Student: The target is the ATP-cone domain of the transcriptional repressor NrdR from Ehrlichia canis: FMVIKKNGETEPFNKQKLLSSILIATKKRPVSHEGINVMVNNIFYELEGKKENAVPTDVIGKMVMDNLFKLDKVAYVRFASVYMNFKNIND

The starting binder is a nanobody: QVQLQESGGGLVQAGGSLRLSCAASGSSLTNYLVGWYRQAPGKQRELVAVIFEEITNYADSVKGRFTISRDNAKNTVYLQMDSLRPEDTAVYYCNAMGRENPGLTYWGQGTQVTVSS

Where does it sit?

Tutor: On a helical surface. Its CDR2 loop covers target Phe69, Lys73, Val74, Tyr76 and Val77, while CDR3 reaches Lys62, Met65, Tyr83 and Met84. All structures and outcomes here are computed predictions, not measurements.

Numbering is sequential along each chain, without an antibody scheme. Residues we discuss from 58 to 89 are the target's, and all others the binder's. Each trial is compared with the parent sequence, the best design so far.

Student: The first trial is Phe52Trp + Pro102Leu. Phe52 lies against target Phe69, Tyr76 and Val77, and Pro102 against Lys62 and Met65.

Tutor: This is a better predicted binder and becomes the parent sequence. Trp52 keeps the same partners, while Leu102 adds Tyr83 and a backbone hydrogen bond to Lys87. Larger nonpolar side chains may cover the site more fully, though binder Glu53 loses its salt bridge to Lys73.

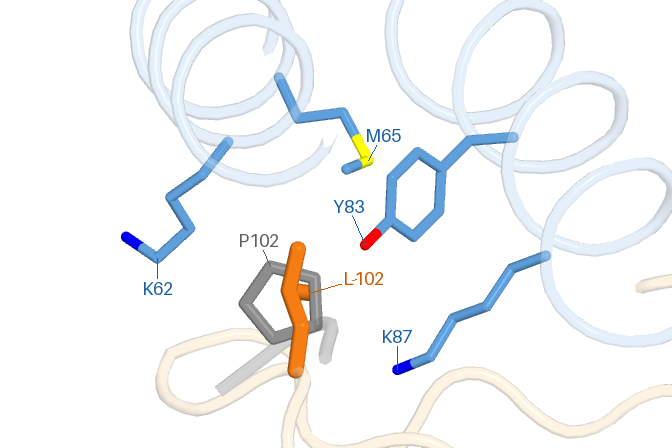
Pro102Leu, old side chain gray and new orange, with target Lys62, Met65, Tyr83 and Lys87 in blue. Throughout, dashed lines are the polar contacts of just the one model drawn; the discussion ignores those that don't recur across predictions.

Student: What about Asn95Phe + Arg99Asp? Asn95 grazes target Met84 and Asn88, and Arg99 rests on Phe69 and Tyr76.

Tutor: The pair is predicted to be very damaging, leaving no reliable placement. Short, charged aspartate may be unable to lie along those rings as arginine does, or phenylalanine may crowd the interface.

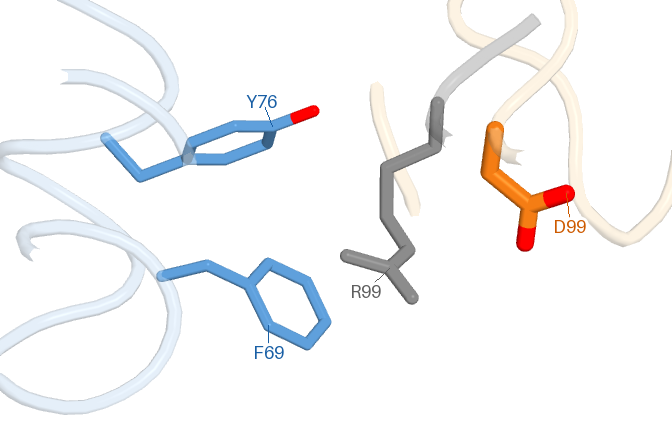
Arg99Asp overlaid on the parent's pose, with target Phe69 and Tyr76.

Student: And Asn57Tyr + Leu102Ser? Asn57 touches target Arg78 and hydrogen-bonds to Ser81; Leu102 covers Lys62, Met65 and Tyr83.

Tutor: It comes out behind in the prediction. Tyr57 keeps Arg78 but loses the hydrogen bond, and little Ser102 only brushes Met65. Either loss could be responsible.

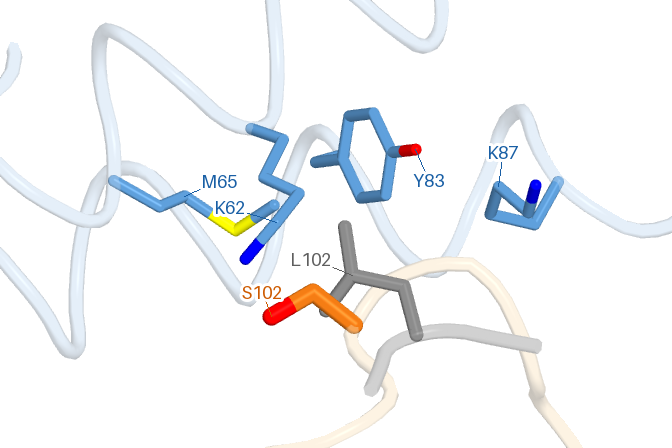
Leu102Ser with target Lys62, Met65, Tyr83 and Lys87.

Student: Next is Trp52Tyr + Ile55Met + Leu102Ile. Trp52 and Ile55 share target Val77, Ile55 also meets Lys73 and Val74, and Leu102 bonds to Lys87.

Tutor: That is a far poorer predicted binder. Tyr52 and Met55 both lose Val77, while Ile102 keeps its packing without the backbone bond. Reduced nonpolar coverage may outweigh the salt bridges that binder Glu53 and Arg99 gain.

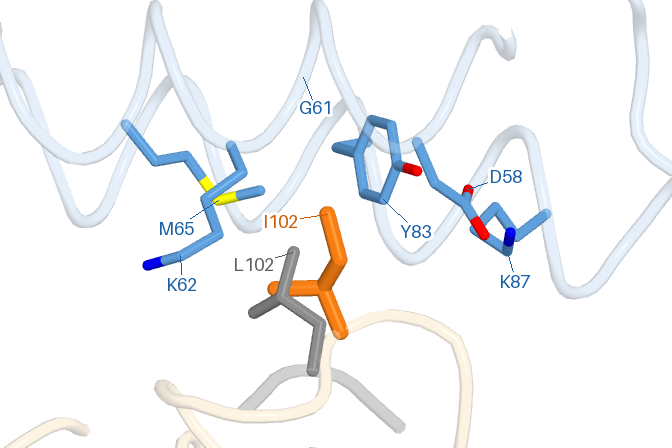
Leu102Ile with target residues including Lys62, Met65, Tyr83 and Lys87.

Student: How does Val50Thr + Leu102Val fare? Val50 touches target Ser81 and Met84, and Leu102 spans Lys62, Met65 and Tyr83.

Tutor: It is predicted to be tolerated, with no real gain, so the parent sequence stays. Thr50 trades Met84 for a hydrogen bond to Ser81. Val102 loses the Lys87 bond but keeps its packing, suggesting that a smaller nonpolar residue can serve.

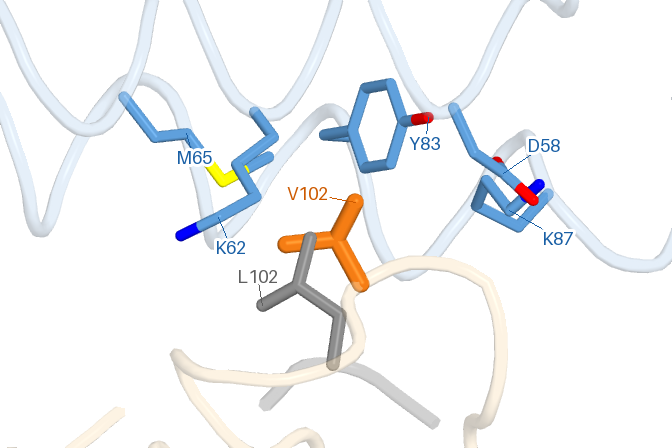
Leu102Val with target Asp58, Lys62, Met65, Tyr83 and Lys87.

Student: Thr56Tyr + Leu102Gln replaces that same leucine, plus a threonine that skims target Val77. What happens?

Tutor: It is computed to be unfavorable. Tyr56 finds no stable partner. Gln102 keeps Met65 and hydrogen-bonds to Asp66, which probably fails to repay the packing lost on Lys62 and Tyr83.

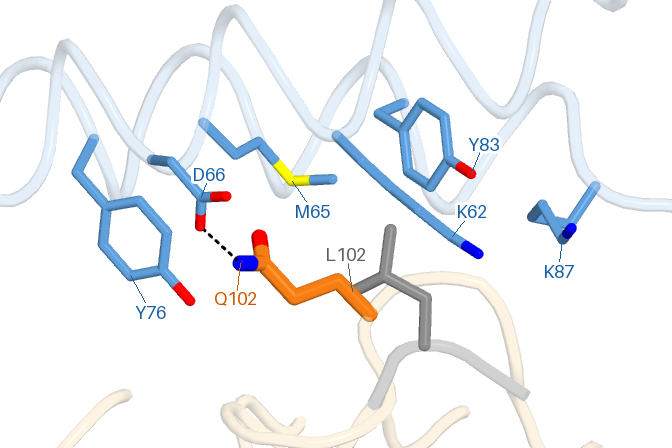
Leu102Gln with target residues including Lys62, Met65, Asp66 and Tyr83.

Student: And Trp52Phe + Gly98Tyr + Thr105Asn? Trp52 covers target Phe69, Tyr76 and Val77, Gly98 has no lasting contact, and Thr105 grazes Lys87 and Asn88.

Tutor: The set comes out level in the prediction and is not kept. Phe52 loses Val77, Tyr98 engages nothing steadily, and Asn105 brushes Lys87. A restored salt bridge from binder Glu53 to Lys73 may offset the loss.

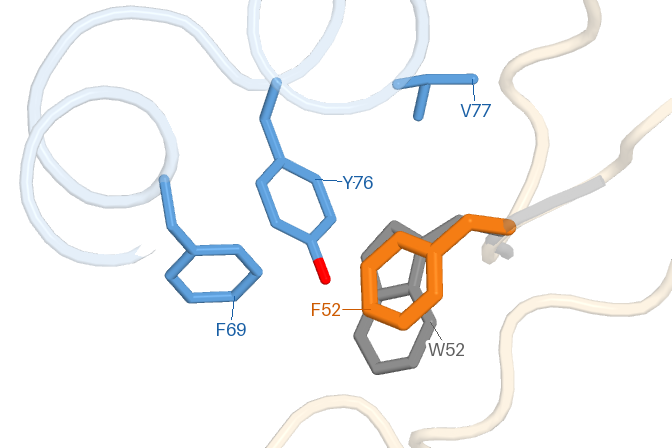
Trp52Phe with target Phe69, Tyr76 and Val77.

Student: What of Ile55Phe + Gly103Tyr? Ile55 sits on target Lys73, Val74 and Val77, while Gly103 just reaches Lys87.

Tutor: These substitutions are predicted to be harmless, but the parent sequence stands. Val77 loses contact with binder positions 52 and 55, while Tyr103 packs against Asp58 and hydrogen-bonds to it. Gain and loss may cancel.

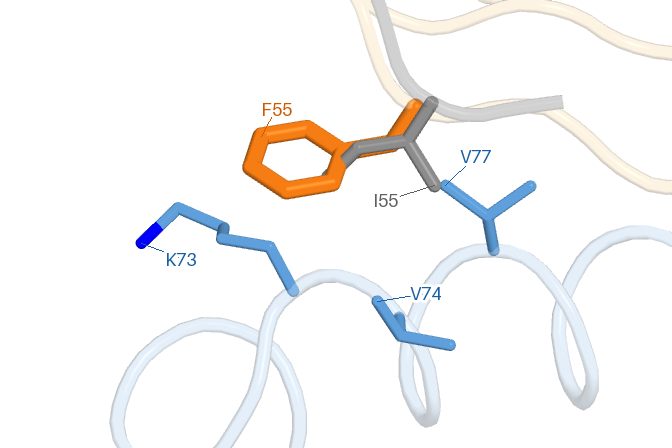
Ile55Phe with target Lys73, Val74 and Val77.

Student: Then comes Ile55Ala + Asn57Ala + Met97Trp. Besides that isoleucine's patch, it involves Asn57 on target Arg78 and Ser81, and Met97 on Tyr83 and Met84.

Tutor: It falls far behind in the prediction, with no trustworthy pose. The alanines plausibly remove packing and a hydrogen bond, and rigid tryptophan may not fit where flexible methionine does.

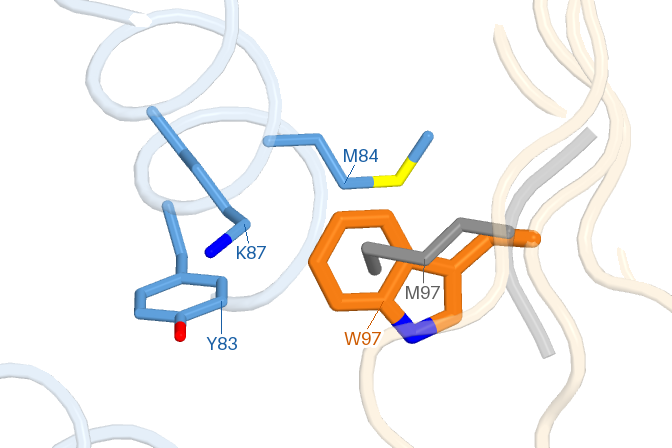
Met97Trp with target Tyr83, Met84 and Lys87.

Student: How about Thr56Gly + Gly103Arg? The old residues lightly touch target Val77 and Lys87, respectively.

Tutor: The pair is predicted to be advantageous and enters the parent sequence. Arg103 forms a salt bridge with target Asp58, and binder Arg99 regains one with Asp66, although Trp52 loses Val77. Charge pairing may help, as may added loop freedom from Gly56, which still only grazes Val77.

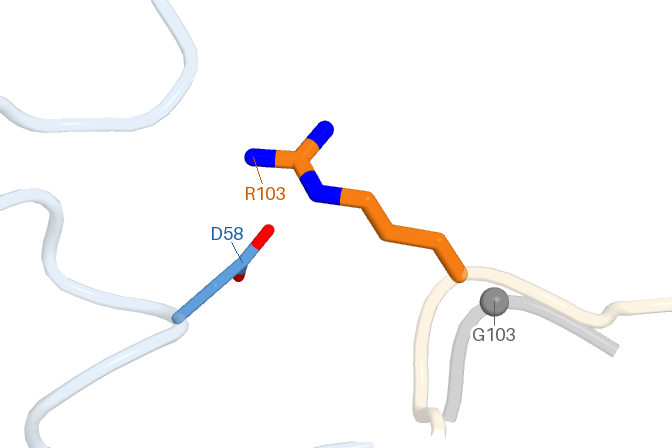
Gly103Arg with target Asp58.

Student: And Glu54Thr + Gly98Tyr + Thr105Ala? Thr105 brushes target Lys87, and the others have no regular partner.

Tutor: It comes out ahead in the prediction, and all three carry forward. None of the new residues holds a target contact. Elsewhere, binder Gln44 gains Ile89 and Trp52 recovers Val77, while the Arg99 and Arg103 salt bridges disappear. The contacts don't clearly explain the improvement.

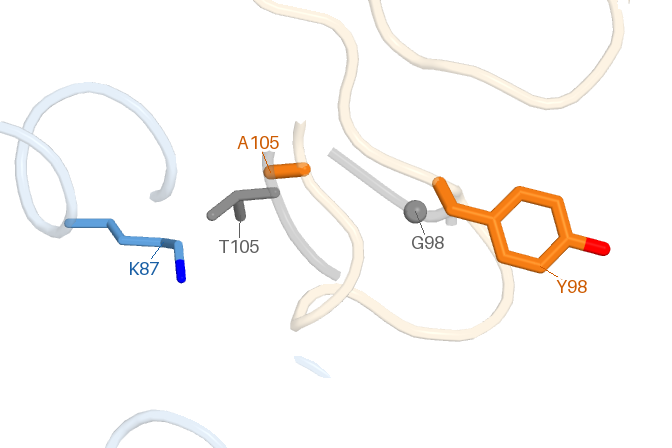
Thr105Ala and Gly98Tyr with target Lys87.

Student: Next is Ile55Val + Arg99Leu + Glu100Asp. Ile55 covers target Lys73, Val74 and Val77, Arg99 lies on Phe69 and Tyr76, and Glu100 skims Lys62.

Tutor: This is computed to be strongly unfavorable, and the binder's position becomes uncertain. Every side chain shortens, so lost reach is one possible cause.

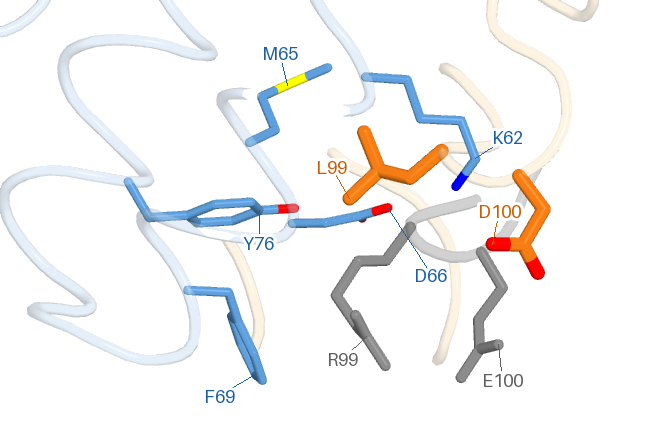
Arg99Leu and Glu100Asp with target Lys62, Met65, Asp66, Phe69 and Tyr76.

Student: What about Gly35Pro + Ile55Arg + Gly56Ser? That isoleucine changes again, along with glycines grazing target Met84 and Val77.

Tutor: The combination is predicted to be very harmful, with no dependable pose. Arginine brings charge to the target's valines, and proline could distort the binder's strand, but neither is tested alone.

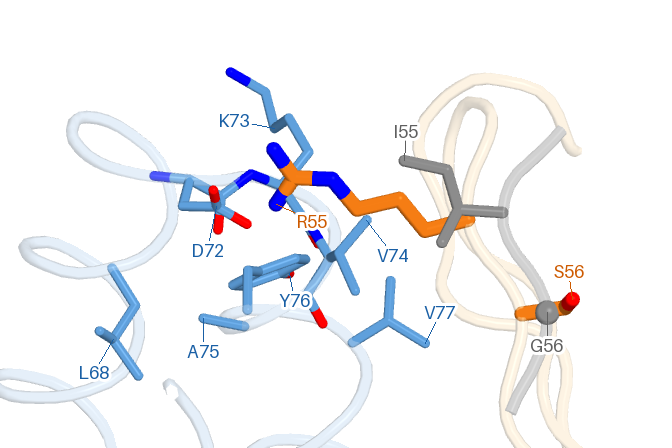
Ile55Arg and Gly56Ser overlaid on the parent's pose, with target residues including Lys73, Val74 and Val77.

Student: And Gly56Val + Arg99Trp + Leu102Glu? Gly56 is beside target Val77, Arg99 on Phe69 and Tyr76, and Leu102 on Lys62, Met65 and Tyr83.

Tutor: It is a much poorer predicted binder and cannot be placed reliably. Glutamate probably suits the Met65 patch badly, and the other substitutions may crowd their loops.

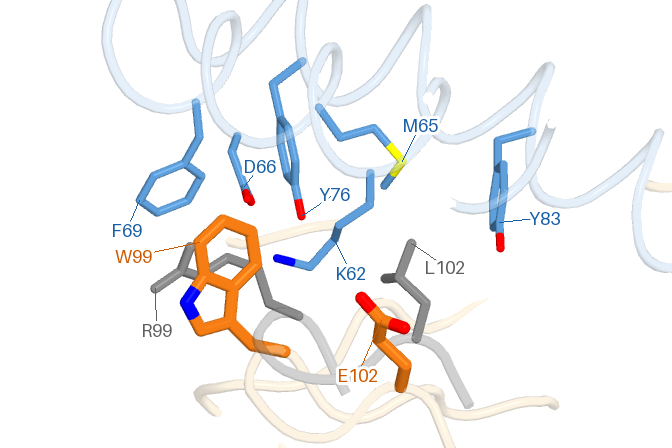
Leu102Glu and Arg99Trp overlaid on the parent's pose, with target residues including Met65, Phe69, Tyr76 and Tyr83.

Student: How does Leu33Tyr + Asn57Val + Asn95Gly do? Leu33 nestles among target Tyr76, Ala80 and Met84, Asn57 meets Arg78 and Ser81, and Asn95 brushes Met84.

Tutor: It comes out far behind in the prediction, without a settled pose. Tyrosine may be too large for leucine's niche, and valine's side chain cannot hydrogen-bond to Ser81.

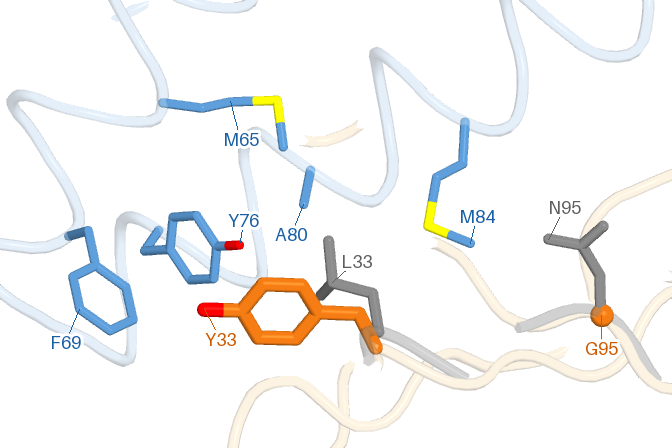
Leu33Tyr and Asn95Gly overlaid on the parent's pose, with target residues including Tyr76, Ala80 and Met84.

Student: Leu33Ile + Asn57Asp + Leu102Glu alters the residues on target Ala80, Ser81 and Met65, respectively. What follows?

Tutor: The set is predicted to be severely damaging. Each of those contacts is lost, although Asp57 gains a salt bridge with Arg78. That charge pair seems insufficient to replace a close fit.

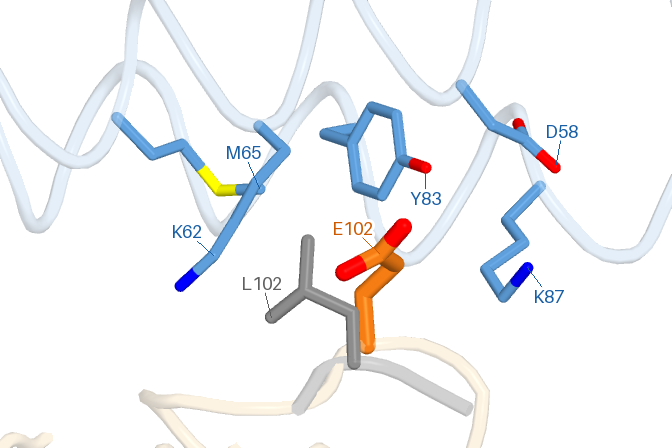
Leu102Glu with target Asp58, Lys62, Met65, Tyr83 and Lys87.

Student: What about Trp52Tyr + Leu102Glu? Trp52 spans target Phe69, Tyr76 and Val77, and Leu102 spans Lys62, Met65 and Tyr83.

Tutor: The pair is computed to be unfavorable. Tyr52 loses Val77 and Glu102 loses Met65, each keeping its other partners. Poorer nonpolar coverage is a likely cause, and binder Arg45 also lets go of Asn88.

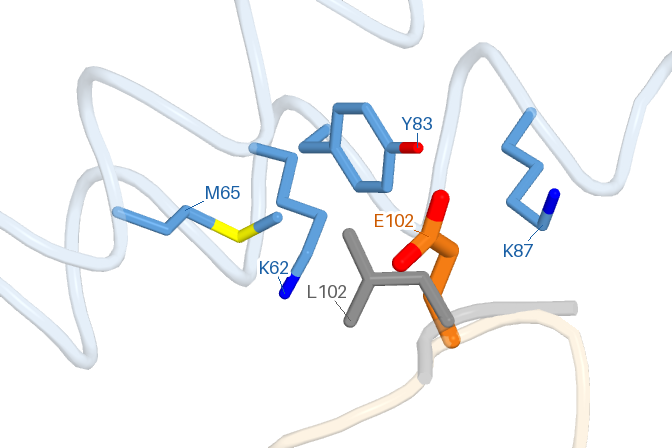
Leu102Glu with target Lys62, Met65, Tyr83 and Lys87.

Student: And Trp52Phe + Gly56Thr? Trp52 has those same partners, and Gly56 skims target Val77.

Tutor: That gives a far poorer predicted binder. Phe52 keeps the aromatic partners but loses Val77, Thr56 has no stable contact, and the framework loses some hold on Asn88 and Ile89. Since Trp52Phe is tolerated in an earlier combination, context or the loss of glycine may matter.

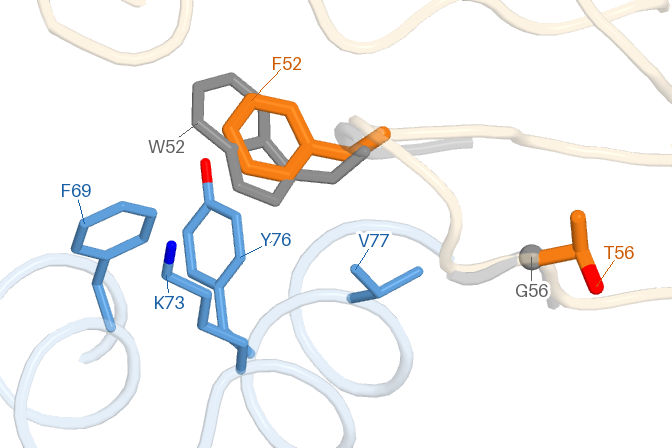
Trp52Phe and Gly56Thr with target Phe69, Lys73, Tyr76 and Val77.

Student: Which design is best overall?

Tutor: The one carrying Phe52Trp + Glu54Thr + Thr56Gly + Gly98Tyr + Pro102Leu + Gly103Arg + Thr105Ala. It is a far better predicted binder than the start, with moderate confidence in its interface: QVQLQESGGGLVQAGGSLRLSCAASGSSLTNYLVGWYRQAPGKQRELVAVIWETIGNYADSVKGRFTISRDNAKNTVYLQMDSLRPEDTAVYYCNAMYRENLRLAYWGQGTQVTVSS

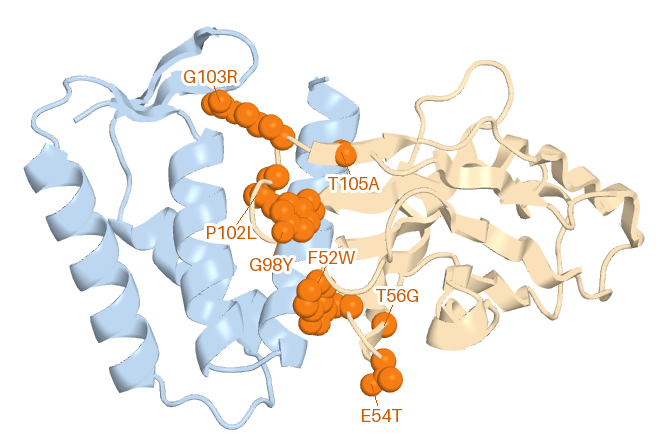
The final complex, target pale blue and binder pale orange, with substituted side chains as orange spheres.

Student: So what does this target want from a binder?

Tutor: The predictions favor well-fitted nonpolar coverage of its helices. That means binder Trp52 over Phe69, Tyr76 and Val77, a hydrophobic residue like Ile55 beside Val74, Leu33 against Ala80, and Met97 on Tyr83 and Met84. At 102 they favor leucine against Met65 and Tyr83, with valine tolerated.

Around that core, they favor keeping Asn57 for target Ser81, long Arg99 along the aromatic rings, and the pairing of Gly56 with Arg103. Framework Tyr37, Gln44, Arg45 and Leu47 extend the interface over target Asn85, Asn88 and Ile89.

They disfavor combinations that put polar or acidic residues at 102 or replace Leu33, Asn57 or Arg99, and new salt bridges often fail to make up for lost packing. Because every trial changes several residues, these preferences remain inferences from combinations.